Target, a DUF3067 family protein from Trebouxiophyceae (possibly a single domain): MEKARLRLSRTFETPSISGQELRDLIVEKWGRSYDTRLHKRGQRMYLQIMWKFLEQRSFHLNENEYQAQLDAVAEYLTLWRVGPTVRAAIRSAPPRGPGYTGGGGARAVSIPLDVQVDGARSGEWDSF

Starting nanobody, numbered sequentially along its chain: EVQLVESGGGLVQAGGSLRLSCVASGIFSFMVGSAWYRQPPGNERDWVATIGLVTTSYADSVKGRFTVSRDNAKNTLYLQMNSLEPEDTATYYCWDIQNRIWGQGTLVTVSS

Structure prediction before any mutation:
């Protein structure tokens, strides 16, 4: 019953995630507007929350550029129907966010996505 | 390596039009999204337009006059610039959002 109800909910409604909602989730969880990227490792796609953040003076993007990048990432998350996955993963993640590891290294927070790599431009993702 | 090459710049009179192109080579070109920026002489780079998967956004100063588009088969980003004004004079750059690379730029000069 529960699995059927959950599956029906996802089939009947696939909630989108906007760039603004993605930003709000990151800030609520870890306190900063962290940078993001989409990354493929092996056959799996990841959303990575990177260690650099908008509020740093050295950050490479201004506010508008950051928001535009987040909106572009969110379009893919919505296309892949992984908005609920990303929302849940950020909310359940440990409170330790991305950060520098000392000695010049850094660590991202990686969220695995359950994505079929098909549709437009899917072949380019396979080359990694 | 991804490389971006802009073209289509030149001298045009006010009220005229130009279409800029940015051809990308290498893997992952323009995959997440792309943008156009411009740098007026003696000034910092200003954002012009962004194109994501299906959506576009524009700086207020160019809305209604500029249109960004992409041809995925040719790995080419376009900027159609209409109703050009002298204030549009700048070197125009394309930007690959995820790979974080700039092209070398193409100069647009709008004369009055």
């Amino acid at each position: 019953m529960e699995k059927a109800r959950l599956r029906l909910s996802r089939t009947f409604e696939t909630p989108s995630i906007s760039g603004q909602e993605l930003r709000d989730l990151i800030v609520e969880k870890w306190g900063r507007s962290y940078d993001t990227r989409l990354h493929k490792r092996g056959q799996r796609m990841y959303l990575q929350i990177m260690w650099k953040f908008l509020e740093q003076r050295s950050f490479h993007l201004n506010e508008n550029e950051y928001q535009a990048q987040l909106d572009a990432v969110a379009e893919y998350l919505t296309l892949w129907r992984v908005g609920p996955t990303v929302r849940a993963a950020i909310r359940s993640a440990p409170p330790r966010g991305p950060g520098y590891t000392g000695g010049g290294g850094a660590r991202a927070v990686s969220i695995p996505l359950d994505v079929q790599v098909d549709g437009a431009r899917s072949g380019e993702w396979d080359s990694f | 390596e991804v490389q971006l090459v802009e073209s289509g710049g030149g001298l045009v009179q006010a009220g005229g039009s130009l279409r800029l192109s940015c051809v990308a080579s290498g893997i992952f070109s323009f995959m997440v999204g792309s943008a156009w920026y411009r740098q007026p002489p003696g000034n910092e780079r200003d954002w012009v337009a962004t194109i994501g998967l299906v959506t576009t956004s524009y700086a207020d100063s160019v809305k209604g006059r500029f249109t960004v588009s992409r041809d995925n088969a040719k790995n080419t980003l376009y900027l159609q610039m209409n109703s050009l004004e002298p204030e549009d004079t700048a070197t125009y750059y394309c930007w690959d959002i995820q790979n974080r690379i700039w092209g070398q730029g193409t100069l647009v000069t709008v004369s009055s």

No experimental measurements are used here; all structures and binding effects are computational predictions.

## Variant 1

I97→T + R100→S changes the binder's CDR3. Neither original residue has reliable contacts, since the starting design cannot be placed on the target with confidence. The result is a predicted loss. Placement stays uncertain, so contacts offer no explanation.

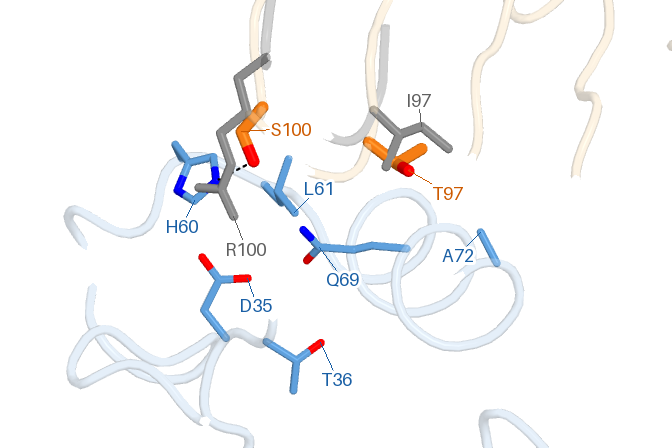
I97→T + R100→S near target D35, H60 and Q69, with old side chains gray, new ones orange and target residues blue. These views use one predicted model apiece and draw its polar contacts as dashes; some don't hold up in repeat predictions, and the text doesn't count them.

## Variant 2

L53→K puts a positive charge in CDR2, replacing a leucine with no established partner. Predicted affinity is lower than for the starting design. Again, no dependable pose shows why.

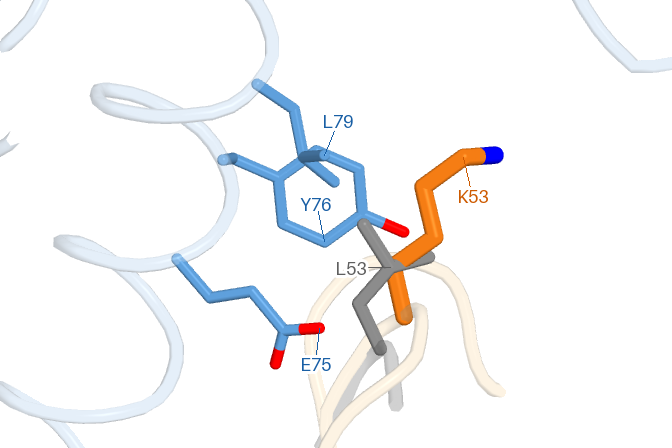
L53→K with target E75, Y76 and L79.

## Variant 3

F28→P + S29→D replaces CDR1 residues whose contacts are likewise unknown. Predicted binding is essentially unchanged. The pose is still unresolved, and the starting design remains the running best.

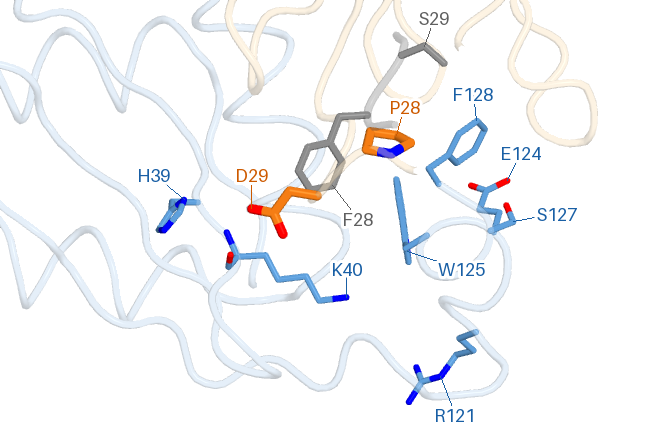
F28→P + S29→D near target H39, K40, W125 and F128.

## Variant 4

G52→R + L53→S adds a long, charged side chain to CDR2 and shrinks its neighbor. Neither old residue has a known contact. A large predicted gain follows, making this the running best.

The binder now has a defined pose against a target helix. Binder R52 forms a salt bridge with target E75 and rests against A72. Binder S53 lies against target E75 and Y76, hydrogen-bonding to E75 through backbone and side chain. Surrounding that carboxylate with positive charge and donors probably anchors the loop, though neither change can be credited alone.

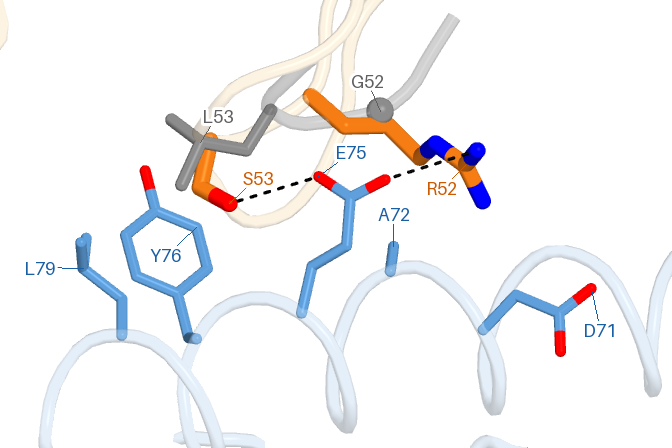
G52→R + L53→S with target A72, E75 and Y76.

## Variant 5

V32→I + S53→K lengthens side chains in CDR1 and CDR2. Binder V32 sits among target L38, A72, V73 and Y76, while S53 hydrogen-bonds to E75. The modelled interface deteriorates sharply.

In a shifted pose, I32 keeps only A72 and Y76, and binder F30 loses target L38, M45 and Y76. K53 retains the backbone bond to E75 but lies near positively charged target R121. Disturbed packing, repulsion or both may be responsible.

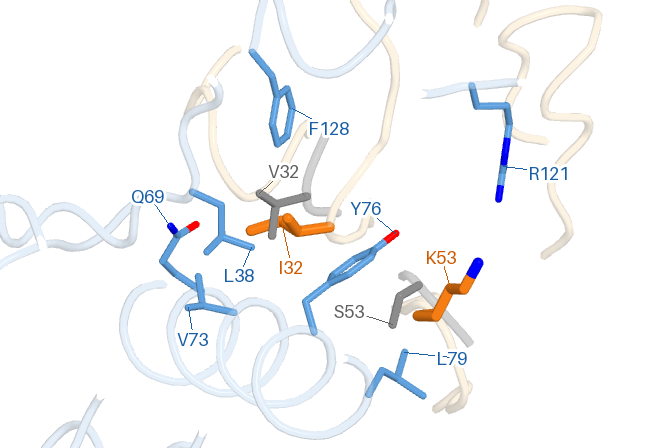
V32→I + S53→K with target L38, Y76 and R121.

## Variant 6

F30→T + M31→L alters CDR1, where F30 nestles against target L38, M45, Y76 and W80, and M31 only grazes Y76. Predicted affinity is much lower, and the pose becomes unreliable. Removing the ring from its hydrophobic surroundings is a plausible cause, but this pair does not isolate it.

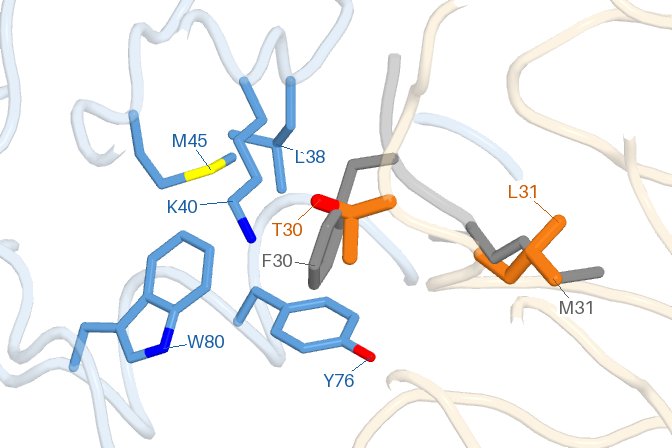
F30→T + M31→L laid onto the earlier pose, with target L38, M45, Y76 and W80.

## Variant 7

S34→M replaces a CDR1 serine that has no persistent target contact. The modelled interface improves greatly, and this becomes the running best, carrying R52, S53 and M34.

M34 reaches W125 in a target loop, and flexible, nonpolar methionine likely suits that aromatic surface. The pose also adjusts: binder R52 picks up target D71, while binder V32 leaves target V73 and binder R70 loses its hydrogen bond to target Y76.

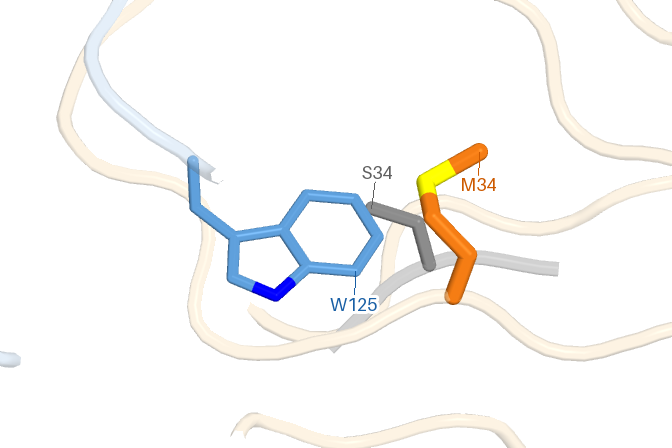
S34→M with target W125.

## Variant 8

V32→Y + M34→V enlarges the CDR1 residue touching target L38, A72 and Y76 and shortens the one touching W125. This brings a large predicted loss, with no trustworthy placement. Tyrosine may crowd the helix, or valine may fall short of the tryptophan.

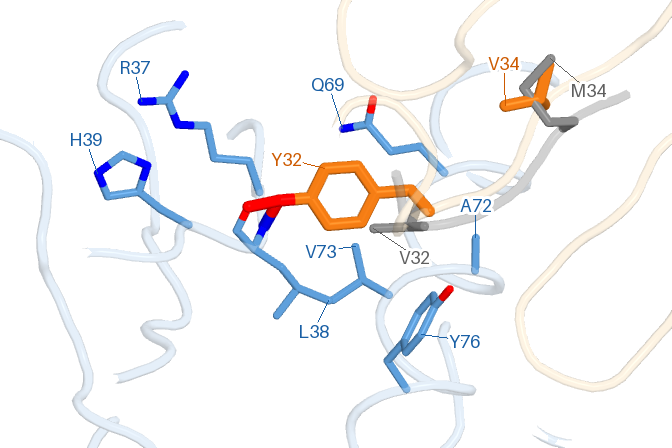
V32→Y + M34→V with target L38, A72 and Y76.

## Variant 9

V32→P + S53→L replaces the same valine, along with the CDR2 serine bonded to target E75. Predicted affinity falls far below that of the running best.

The binder moves, leaving P32 against target A72 and V73 only. L53 touches target E75, Y76 and L79 and keeps the backbone bond, but has no hydroxyl to offer. Binder M34 loses target W125, and binder T55 loses its backbone bond to E75. The added leucine packing apparently cannot offset the disruption across both loops.

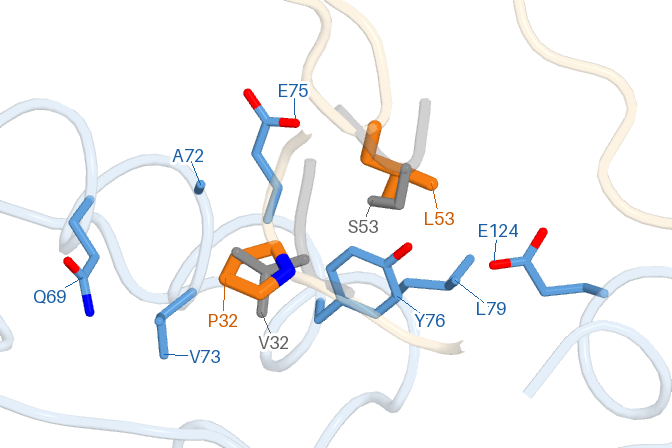
V32→P + S53→L with target A72, V73, E75 and L79.

## Variant 10

V32→Y now appears alone, at the CDR1 position enclosed by target L38, A72 and Y76. The predicted loss is large, and the binder has no reliable pose. Tyrosine is therefore enough to do the damage without M34→V, probably because the space fits only a compact side chain.

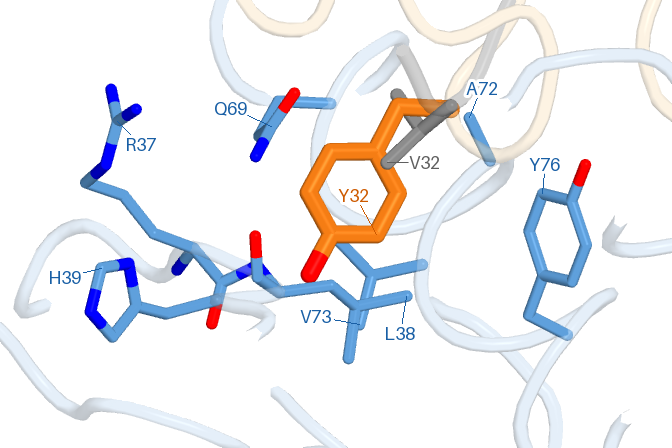
V32→Y laid onto the earlier pose, with target L38, A72 and Y76.

## Variant 11

S29→F + S53→R swaps serines for bulky residues. In CDR1, S29 brushes target R37; in CDR2, S53 bonds to E75 and touches Y76. The modelled interface deteriorates severely, and placement becomes uncertain. Arginine could in principle pair with E75, but may not fit here, and the phenylalanine's share cannot be separated.

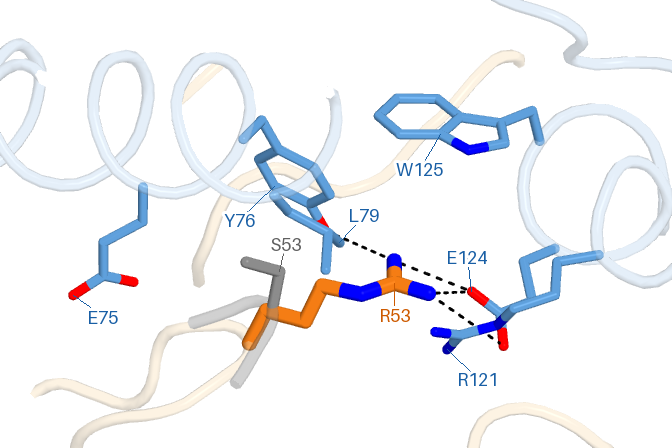
S53→R with target E75, Y76 and R121.

## Variant 12

T55→D replaces a CDR2 threonine that touches target E75 and hydrogen-bonds to it through backbone and side chain. Predicted affinity is far lower, with no dependable pose. Aspartate likely fails because it puts a negative charge beside the glutamate in place of a hydrogen-bond donor.

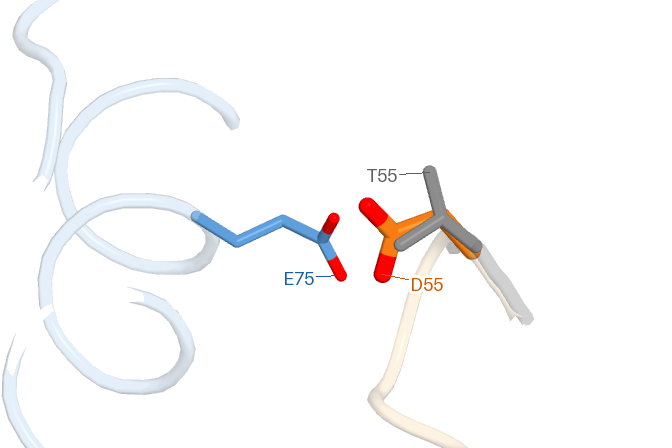
T55→D laid onto the earlier pose, with target E75.

## Variant 13

V54→R changes the CDR2 valine that lies against target E75 and L79 and makes a backbone bond to E75. A large predicted loss results.

R54 only skims those residues and forms no salt bridge. As the pose shifts, binder S53 and T55 lose their backbone bonds to E75, and M34 leaves target W125. Valine's compact shape seems to seat the loop in a way that extra positive charge cannot.

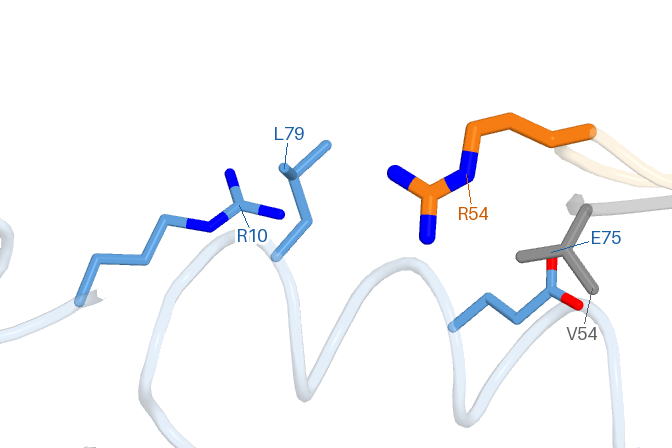
V54→R with target R10, E75 and L79, the old binder laid onto the new pose.

## Variant 14

R52→Y removes the CDR2 arginine that lies along target D71, A72 and E75 and forms the salt bridge with E75. The modelled interface deteriorates greatly.

Y52 settles farther along the helix, against target A68 and Q69. Binder V32 loses target A72, M34 loses W125, and S53 loses its backbone bond to E75. The salt bridge appears to help position the whole binder, a role the neutral ring does not fill.

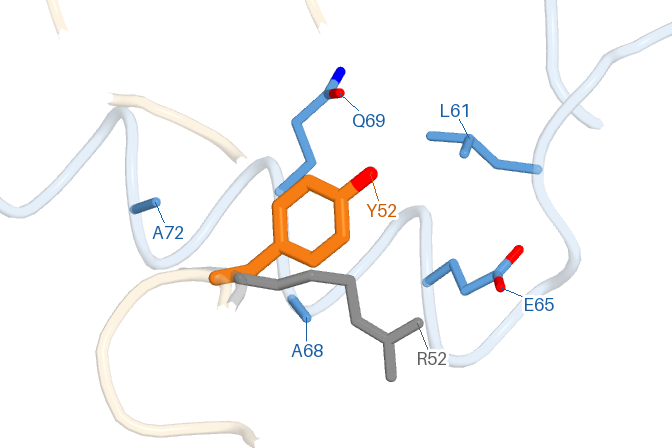
R52→Y with target A68, Q69 and A72, the old binder laid onto the new pose.

## Variant 15

S53→Y + R100→N changes CDR2 and CDR3. S53 bonds to target E75, while R100 forms a salt bridge with target D35, hydrogen-bonds to H60 and touches L61. Predicted affinity drops steeply.

Y53 contacts E75 and Y76 without hydrogen bonds, and N100 merely rests against H60. Binder R52 and V54 also lose packing. Polar anchors are lost in both loops, and either loss could account for the result.

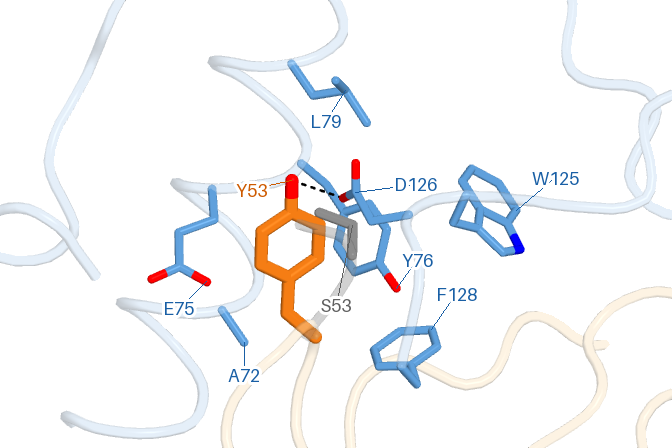
S53→Y with target A72, E75, Y76 and L79.

## Variant 16

G33→A adds a methyl group to a CDR1 glycine with no lasting target contact. The outcome is a large predicted loss.

A33 makes only glancing contact with target A68, Q69 and A72. The binder shifts and gains polar contacts with target D71 and Y76, but M34 loses W125 and V54 loses its packing against E75 and L79. Glycine may allow a close approach or a backbone shape that alanine prevents.

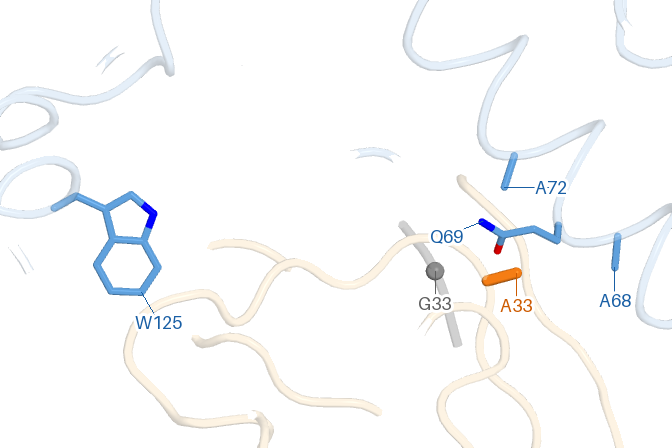
G33→A with target A68, Q69, A72 and W125.

## Variant 17

T55→S removes a methyl group from the CDR2 threonine that touches and hydrogen-bonds to target E75. The modelled interface improves, and S55 joins R52, S53 and M34 in the running best.

Serine keeps the backbone and side-chain bonds to E75 while giving up the packing, and binder M31 gains contact with target F128. Given the aspartate result, the hydroxyl seems to be what counts. Dropping the methyl may ease the fit, though the contacts do not settle this.

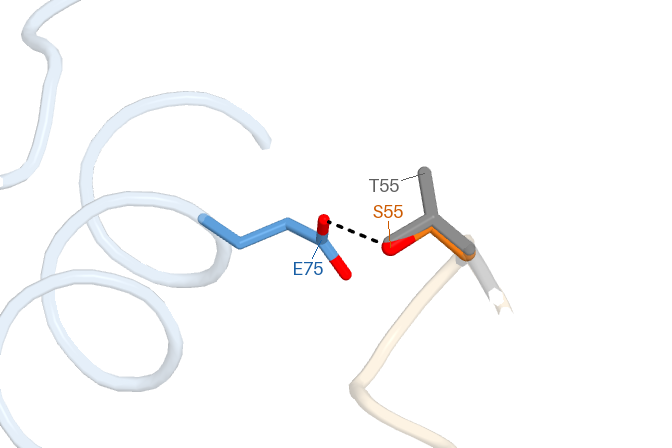
T55→S with target E75.

## Variant 18

F30→T, this time alone, replaces the CDR1 ring held among target L38, M45, Y76 and W80. Predicted affinity is much lower.

T30 finds no stable partner. In the shifted pose, binder M31 and V32 pick up target E124 and F128 respectively, while V32 loses Y76. Threonine is probably too small and polar for the hydrophobic patch, which could also explain variant 6.

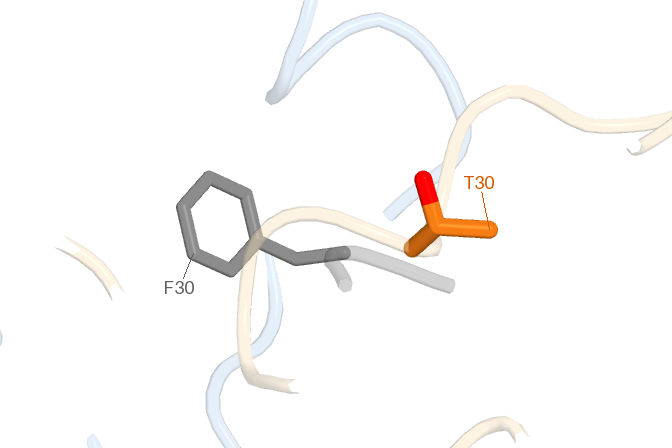
F30→T, with the old binder laid onto the new pose and no target residue close enough to draw.

## Variant 19

Q98→N shortens a CDR3 glutamine that lies against target R37, L38 and Q69, hydrogen-bonding to the L38 backbone and to Q69. The predicted loss is large, and the pose is no longer reliable. Asparagine keeps the amide but likely lacks the reach to bridge strand and helix.

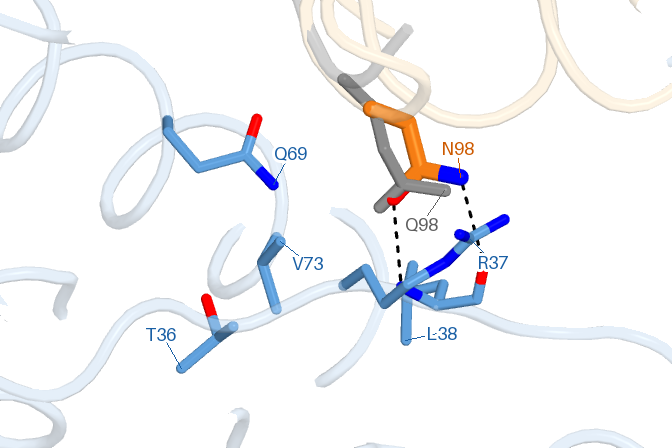
Q98→N with target R37, L38 and Q69.

## What the predictions favor

The overall best is variant 17, carrying S34→M + G52→R + L53→S + T55→S. It has a confidently modelled interface and a large predicted gain over the start.

Final sequence: EVQLVESGGGLVQAGGSLRLSCVASGIFSFMVGMAWYRQPPGNERDWVATIRSVSTSYADSVKGRFTVSRDNAKNTLYLQMNSLEPEDTATYYCWDIQNRIWGQGTLVTVSS

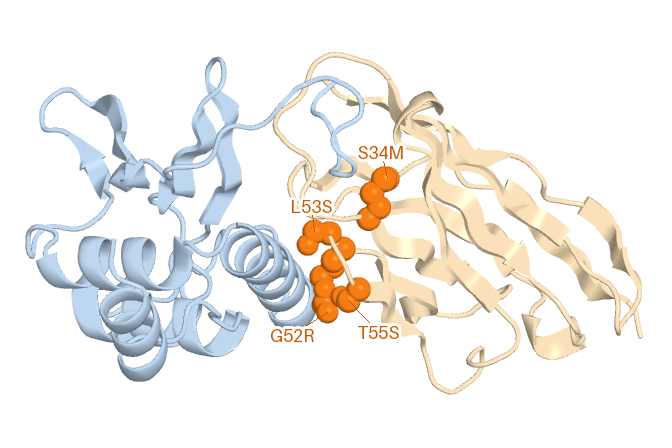
The whole final complex, target pale blue and binder pale orange, with side chains that differ from the start as orange spheres.

The predictions favor a CDR2 wrapped around target E75: arginine at binder position 52 for the salt bridge, small hydroxyl residues at 53 and 55, and compact valine at 54 against target L79. In CDR1, they favor phenylalanine at 30 for the target's L38, M45, Y76 and W80 patch, valine at 32, glycine at 33, and methionine at 34 reaching target W125. In CDR3, Q98 links target L38 and Q69, while R100 pairs with target D35. Support for S53 and R100 individually is less direct, since they are changed only alongside other residues in the posed designs.

The predictions disfavor negative charge beside target E75, added bulk at binder positions 32, 33 and 54 and probably 53, a neutral ring at 52, and shorter side chains at 30 or 98.